Client: The target is cytosine deaminase, the enzyme that converts cytosine to uracil. The site is a pair of strands and the helices around them, and my starting design is a 91-residue minibinder.

Target sequence: MRRARFWAGGHNQRIQKSSPTLHAEIAALEGAGRQKADVYRTATLYTTLSPCSMCTGAILLYKIPRVVVGENVNFKGDEDLLRDRGVEVIIVDDQDCKDLMRRFIEERPEEWNEDIGEAA

Starting binder: DELEEEYGYYGNRMGLMPPLPPESVSKEDADLLRVKVIKFLAALLIQPEKEKEKIMKIIMNKIEKVKKKYKDEKEQMKEIIKAFEEIIKEL

Predicted complex (target, then binder):
């Protein structure tokens, strides 16, 4: 059986690709590629920040069983919905993730607002 | 934007989608993997975009070599964690 490269990653590419949807989670899914459903159902999705509603929808659609989140202080997405639907959500609460995201928000507030669908 | 290229989009988000750890792997190693992967992603955030792609390819190749070299799942997991630790030090 030919195995896809399942250790796939990505970063937020909204700016690089002028994309309204390529948050890190979606980019990681794109890197994992088109797979049969059982591949996603045996995956862990790592992300440095709590997933927004768009990314939560993708996690739920493919029934990814576990999401590991770097931090949820600067932004808390749909963690409760994920847990209600049976997804294990683990918050590492990593200080570097928090510090880096805080700096980004402070230095680039307009880009941050765009990323989360807010008016600048 | 020059700022985005210069700073490599630090503070931006990173994601990674590996398989679940095997059930045979200890809770201690599973917890450590989670921490190391998140630390790796944080370190990768501040790298230039082209370096992000190279570094991701490097860690994935290291993991593939570990999976080929070690058949025991517990040993594989320890070596995967070590691979993340080593690459974090280089960043």
């Amino acid at each position: 059986m030919r195995r896809a490269r399942f250790w796939a990653g990505g970063h937020n590419q909204r700016i690089q690709k002028s994309s309204p949807t390529l948050h890190a989670e979606i980019a990681a899914l794109e890197g994992a590629g088109r797979q049969k459903a059982d591949v996603y159902r045996t995956a862990t999705l790592y992300t440095t920040l709590s997933p927004c509603s768009m990314c939560t929808g993708a996690i739920l659609l493919y029934k990814i069983p576990r999401v590991v989140v770097g931090e949820n202080v600067n932004f808390k997405g749909d963690e409760d919905l994920l847990r209600d639907r049976g997804v294990e959500v683990i918050i590492v609460d990593d200080q570097d993730c928090k510090d880096l995201m805080r700096r980004f928000i402070e230095e680039r507030p307009e880009e941050w607002n765009e990323d989360i669908g807010e008016a600048a | 934007d020059e700022l985005e290229e210069e700073y490599g989009y630090y503070g931006n988000r990173m994601g990674l989608m590996p398989p679940l750890p095997p059930e045979s792997v200890s809770k201690e190693d599973a917890d450590l993997l989670r921490v190391k992967v998140i630390k790796f992603l944080a370190a990768l955030l501040i790298q230039p975009e082209k370096e992000k792609e190279k570094i991701m390819k490097i860690i994935m190749n290291k993991i593939e070599k570990v999976k080929k070299k070690y058949k025991d799942e517990k040993e594989q997991m320890k070596e995967i964690i070590k691979a993340f630790e080593e690459i974090i030090k280089e960043l």

Consultant: The binder's strand, residues 14 to 19, pairs with the target's strands around Ala8 and Tyr46, while its helices cover target Trp7, Tyr46 and Leu100. All structures and binding effects here are computed estimates that still need experimental testing.

Client: The first trial is Met17→Ile. This binder strand residue contacts target Phe6, Leu29, Tyr40, Ala43 and Leu45. Can the mutation be regarded as beneficial?

Consultant: No, it is predicted to be inconsequential, so Met17 stays. Isoleucine keeps the backbone bond to target Ala8 and touches Ala28, Leu29 and Leu45. Either hydrophobic side chain seems to suit this pocket.

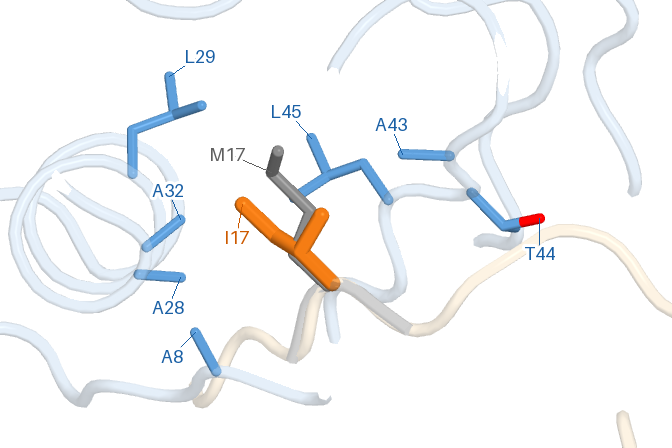
Met17→Ile near target Ala28, Leu29 and Leu45, with the old side chain gray, the new one orange and target residues blue. In every panel, a dashed line is a polar contact in that particular model; the discussion ignores those that don't recur across predictions.

Client: Take Arg13→Asn/Lys67→Tyr. The loop arginine contacts target Asn12, His23 and Leu49 and forms a salt bridge with Asp115; the helical lysine grazes Arg3 and Trp7. Would this variant bind better or worse?

Consultant: Better, by prediction, and both mutations are carried forward. Asn13 hydrogen-bonds to target Thr47, Thr48 and the Leu49 backbone, and Tyr67 to Trp7. These bonds may outweigh the lost salt bridge, but neither mutation can be credited alone.

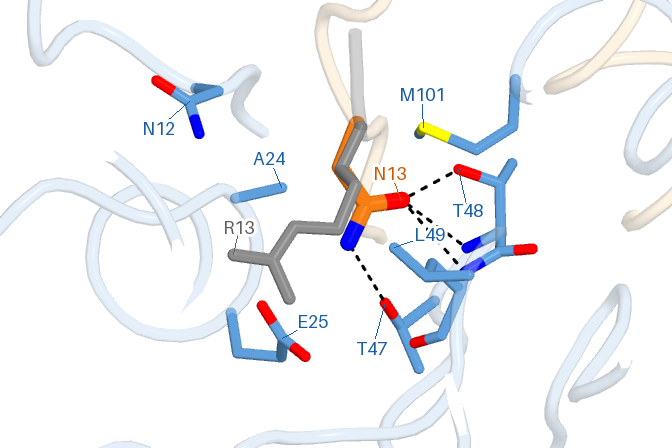
Arg13→Asn near target Ala24, Thr47, Thr48 and Leu49.

Client: Binder Ala42, in the first helix, lightly touches target Thr48, Asp94, Asp96, Cys97 and Leu100. Is Ala42→Ile stronger, weaker or unchanged?

Consultant: Much weaker in the prediction, so it is dropped. Isoleucine reaches target Cys97, Leu100 and Met101, but binder Ile38 and Lys39 lose packing against target Asp94. The extra bulk probably disturbs how the helix sits.

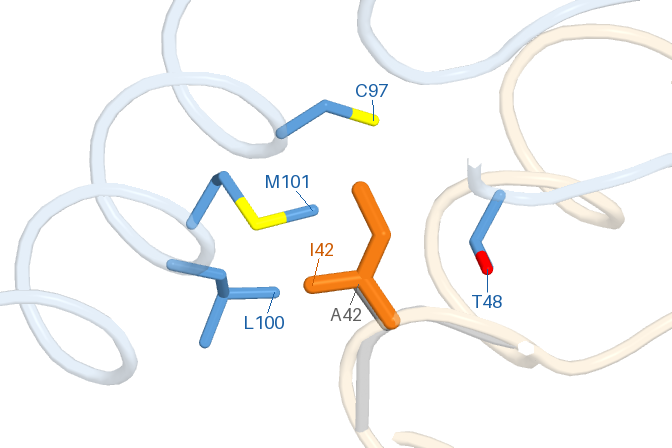
Ala42→Ile near target Cys97, Leu100 and Met101, with the old binder laid onto the new pose.

Client: Any penalty from Ala42→Trp/Glu49→Tyr? It replaces that same alanine, plus a glutamate resting against target His11 and Gln16.

Consultant: Yes, a large predicted penalty, and neither is kept. Tyr49 retains those partners and Trp42 meets target Thr48, Glu71 and Met101, but binder Ile38 loses target Asp94 and binder Leu45 loses Thr48. Given the isoleucine result, crowding at 42 is plausible, though Tyr49 may contribute.

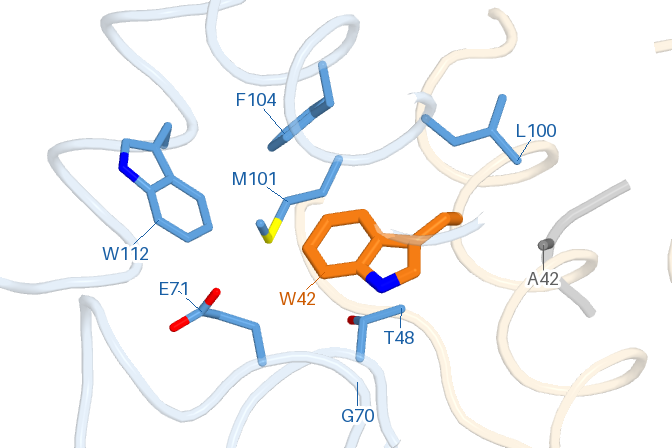
Ala42→Trp near target Thr48, Glu71 and Met101.

Client: Binder Asn12, in the loop before the strand, only brushes the target's own Asn12. Would you expect Asn12→Thr to help?

Consultant: No, predicted engagement seems unaffected. Threonine hydrogen-bonds to target Asn12 and touches Met101, Phe104, Trp112 and Asp115, while binder Tyr10 loses Phe104. The loop may simply trade contacts, and Asn12 stays.

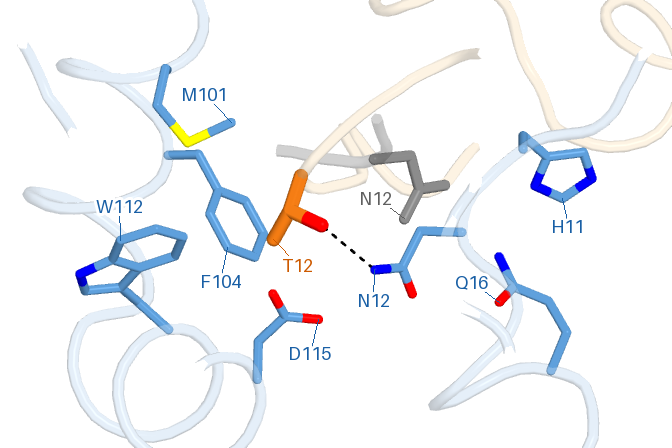
Asn12→Thr near target Asn12, Met101, Phe104 and Trp112.

Client: Consider Leu20→Lys/Arg34→Tyr. The leucine, just past the strand, lies against target Thr42, Ala43, Pro65 and Arg66; the helical arginine meets Tyr46, Val68 and Ile90, near the like-charged Arg66. Does the variant bind less or more avidly?

Consultant: About equally, as modelled, so neither is adopted. Tyr34 replaces the charge repulsion with a hydrogen bond to target Arg66, but Lys20 keeps only Thr42. A gain and a loss may cancel.

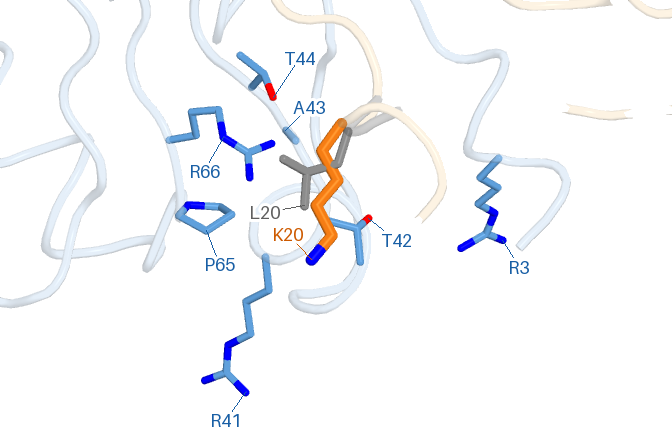
Leu20→Lys near target Thr42, Ala43, Pro65 and Arg66.

Client: Binder Gly15, in the strand, makes just a backbone bond to target Gly10. Is Gly15→Ala beneficial?

Consultant: Yes, it is predicted to be, and it joins the best design so far. The bond remains, and the new methyl group meets target Ala24 and Thr47. It likely fills a small gap and may steady the strand.

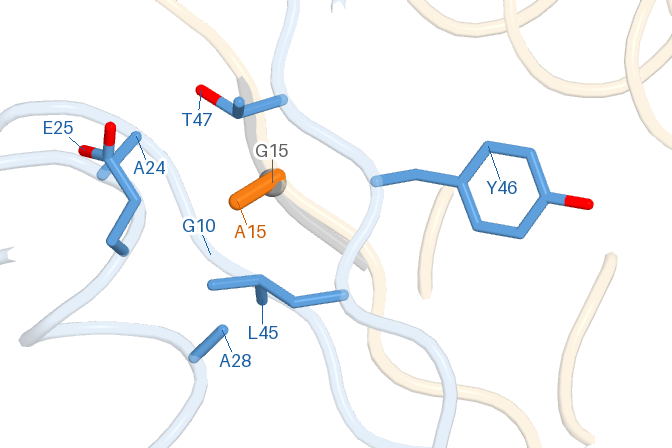
Gly15→Ala near target Gly10, Ala24 and Thr47.

Client: Binder Glu5, in the opening loop, has no lasting target contact. Would Glu5→Tyr bind better or worse?

Consultant: Neither; the prediction is about the same, and Glu5 stays. Tyrosine finds no steady partner either, so this position probably lies outside the interface.

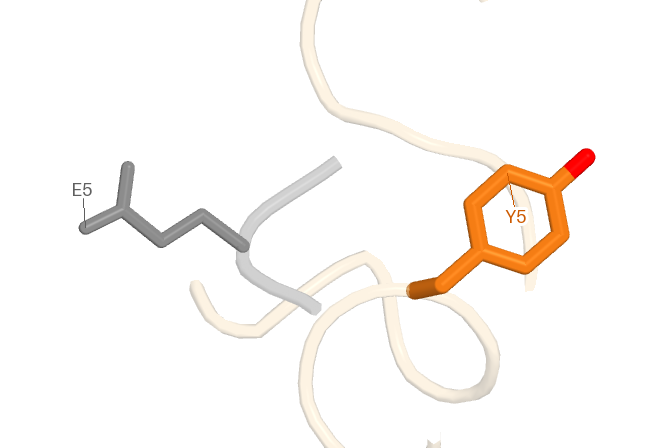
Glu5→Tyr, with the old binder laid onto the new pose and no target residue close enough to draw.

Client: Binder Asn12 now rests against target Asn12. How would you sort Asn12→Ser: stronger, weaker or no change?

Consultant: No predicted change, so it is set aside. Serine touches target Met101 instead, apparently an even exchange.

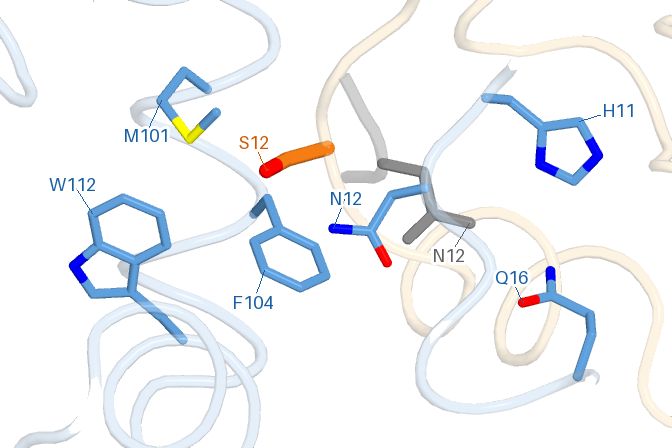
Asn12→Ser near target Asn12 and Met101.

Client: Binder Pro18, in the strand, contacts target Trp7, Thr44 and Tyr46. Any penalty from Pro18→Ala?

Consultant: None; it is a predicted bonus, and is carried forward. Alanine keeps target Trp7 and the backbone bond to Thr44. Binder Ala15, Leu16 and Met17 gain target Glu25, Tyr46 and Ile64 respectively, although binder Arg34 and Ile38 lose Tyr46. Removing proline's rigid ring may let the strand settle better.

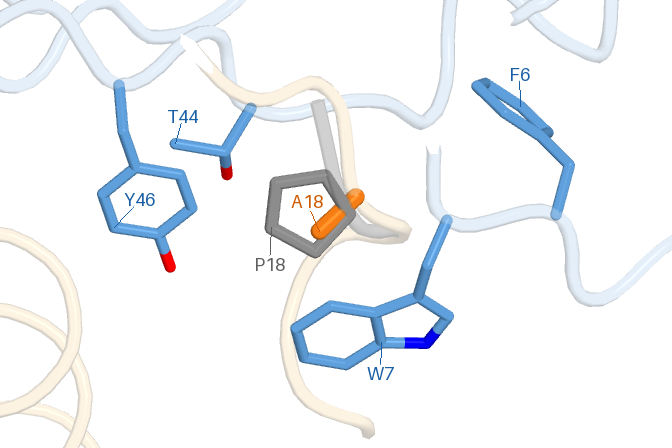
Pro18→Ala near target Trp7, Thr44 and Tyr46.

Client: Binder Gly11, in the loop, skims target Leu100, Met101 and Phe104. Should Gly11→Ser help?

Consultant: No, computed engagement looks unaffected, and Gly11 stays. Serine only grazes target His11 and Asn12. Binder Glu6 gains a salt bridge to target Arg103, suggesting a loop that rearranges without net benefit.

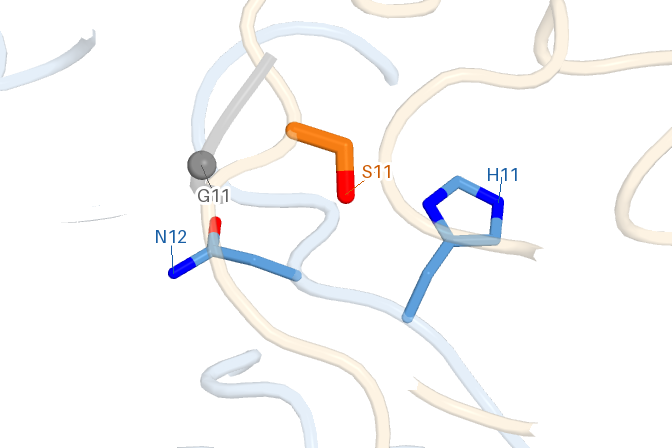
Gly11→Ser near target His11 and Asn12, with the old binder laid onto the new pose.

Client: Binder Glu49, in the second helix, leans on target His11 and Gln16. Does Glu49→Asp bind less or more avidly?

Consultant: Equally avidly, by prediction, so Glu49 remains. Aspartate keeps both partners and adds a hydrogen bond to Gln16. Either acid's length seems acceptable here.

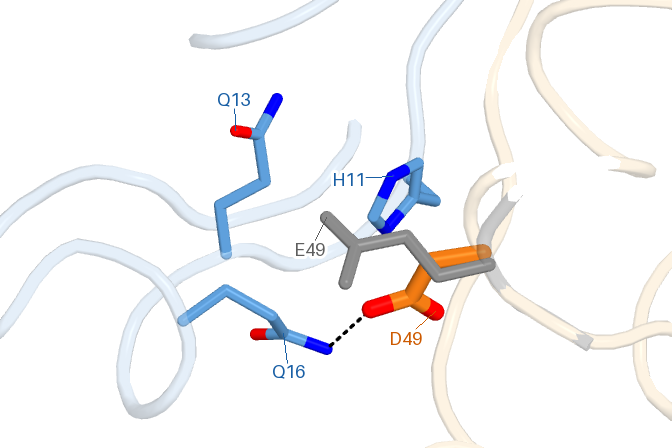
Glu49→Asp near target His11 and Gln16.

Client: Binder Ala18 touches target Trp7 and bonds to the Thr44 backbone. Can Ala18→Leu be regarded as beneficial?

Consultant: No, its predicted effect is negligible, and Ala18 stays. Leucine adds target Tyr46, while binder Leu16 loses packing with Trp7 and Tyr46. Since leucine matches alanine, the earlier gain probably reflects removing proline more than shrinking the side chain.

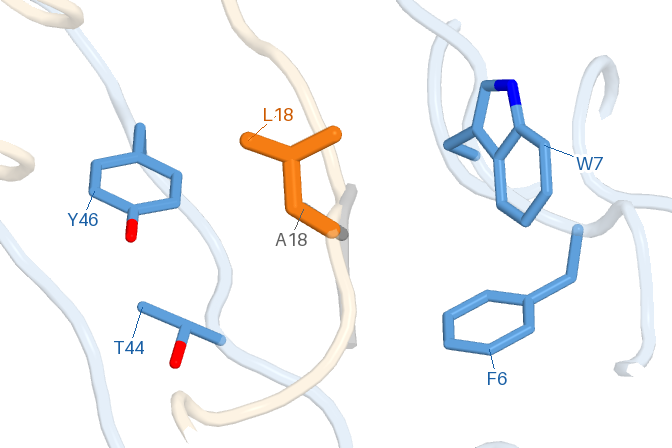
Ala18→Leu near target Trp7, Thr44 and Tyr46.

Client: Would Gly11→Lys, at the glycine skimming target Leu100, Met101 and Phe104, do better or worse than the best design so far?

Consultant: About the same in the prediction, so it is not kept. Lysine lies against target Phe104 and forms a salt bridge with Glu111. Such a bridge may be worth little on a flexible loop.

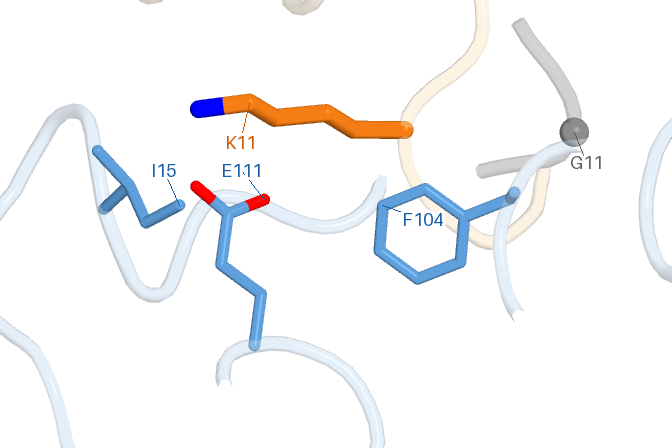
Gly11→Lys near target Phe104 and Glu111.

Client: Asn12→Leu makes the binder residue touching target Asn12 hydrophobic. Stronger, weaker or no change?

Consultant: No change is predicted, and asparagine stays. Leucine keeps target Asn12 and adds Phe104 and Asp115. This spot seems indifferent to polarity.

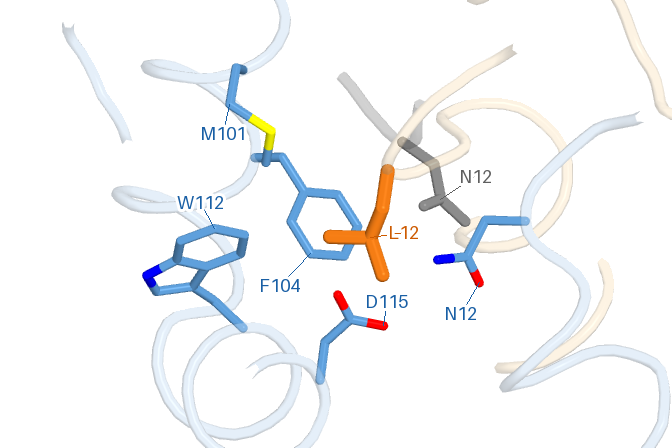
Asn12→Leu near target Asn12, Phe104 and Asp115.

Client: Binder Asn13 now touches target Ala24 and bonds to the Asn12 backbone, while binder Ala15 meets target Ala24, Glu25 and Thr47. Any penalty from Asn13→Glu/Ala15→Ile?

Consultant: Yes, a predicted penalty, so both are dropped. Glu13 loses that backbone bond and sits near the like-charged target Glu25. Ile15 reaches further, to target Ala28 and Leu45, while binder Leu16 and Met17 lose target Tyr46 and Leu29. Repulsion, crowding or both could be responsible.

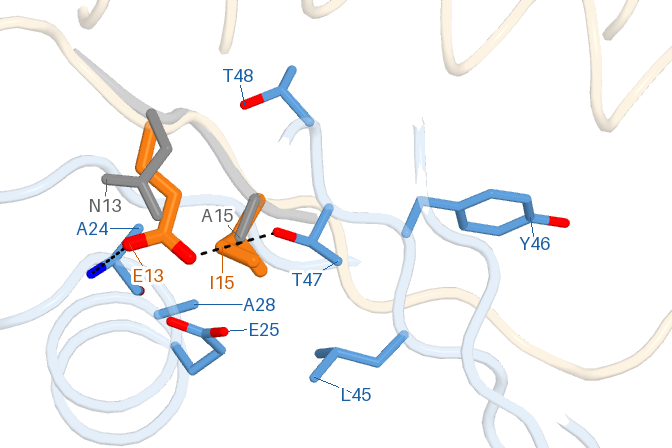
Asn13→Glu/Ala15→Ile near target Ala24, Glu25, Ala28 and Thr47.

Client: Would you expect Ala15→Ser/Phe84→Ala to help? Ala15 has those same partners, and Phe84, in the binder's third helix, contacts target Trp7.

Consultant: No, engagement is expected to be unaffected, and neither is kept. Ser15 adds hydrogen bonds to target Thr47 and the Glu25 backbone, while Ala84 loses Trp7. Both may be tolerated, or their effects may offset.

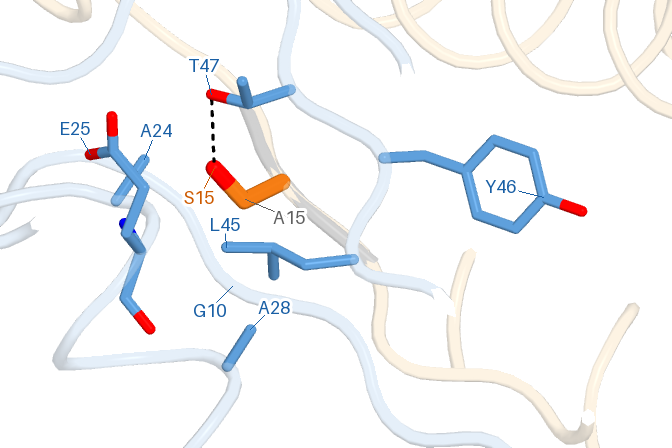
Ala15→Ser near target Ala24, Glu25 and Thr47.

Client: Asn12→Gln lengthens the binder side chain beside target Asn12. Less or more avid?

Consultant: Equally avid, as computed, so Asn12 remains. Glutamine keeps that contact and adds target Phe104. As with threonine, serine and leucine, reaching new neighbors seems to bring little.

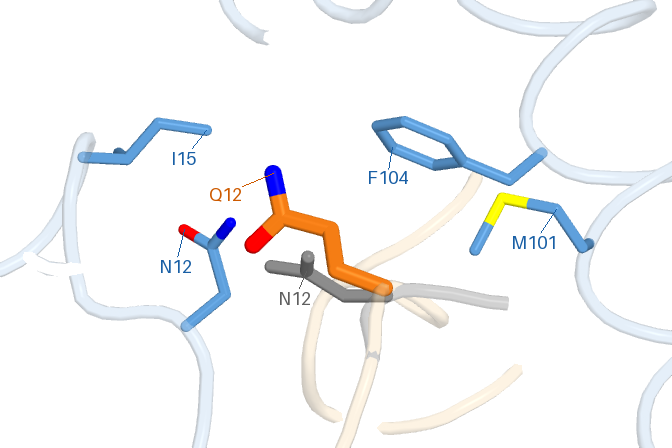
Asn12→Gln near target Asn12 and Phe104.

Client: Binder Tyr9, in the opening loop, lies against target Arg108 and Glu111. Is Tyr9→Leu beneficial?

Consultant: No, it is predicted to be inconsequential, and Tyr9 stays. Leucine hardly reaches either residue, so those contacts probably contribute little.

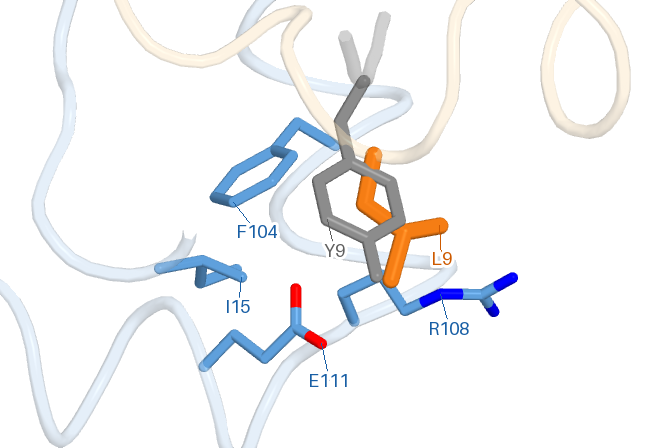
Tyr9→Leu near target Arg108 and Glu111.

Client: Which design is best overall?

Consultant: The one carrying Arg13→Asn/Gly15→Ala/Pro18→Ala/Lys67→Tyr. It is predicted to bind far better than the start, with a confidently modelled interface.

Final binder: DELEEEYGYYGNNMALMAPLPPESVSKEDADLLRVKVIKFLAALLIQPEKEKEKIMKIIMNKIEKVYKKYKDEKEQMKEIIKAFEEIIKEL

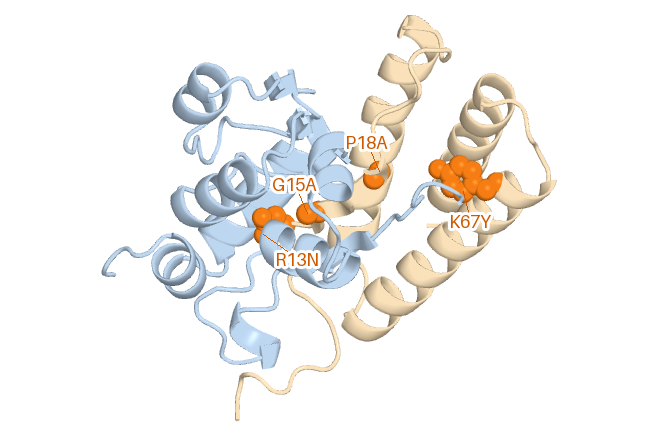
The whole final complex, with the target pale blue, the binder pale orange and the side chains that differ from the start as orange spheres.

Client: What does this target want from a binder?

Consultant: The predictions favor a strand at binder positions 14 to 19, backbone-bonded to target Ala8, Gly10, Thr44, Tyr46 and Thr48. They favor a small side chain at 15, with alanine beating glycine, a hydrophobic one at 17, and alanine or leucine over proline at 18. Asn13 and Tyr67 are favored as a pair, although the asparagine's hydrogen bonds to target Thr47 and Thr48 do not persist in the final model.

Around that strand, binder Met60, Ile63, Tyr67, Ile80 and Phe84 cover target Trp7. Binder Val37 and Leu41 cover target Tyr46, binder Leu45 and Ile46 meet Leu100, and binder Lys39 pairs with Asp94 and Asp96. Most of these go untested in the trials.

The predictions argue most strongly against bulk at binder position 42, where alanine fits, and also against combining an acid at 13 with isoleucine at 15. The mutations tried at loop positions 5, 9, 11 and 12 offer no predicted gain, even when they add contacts.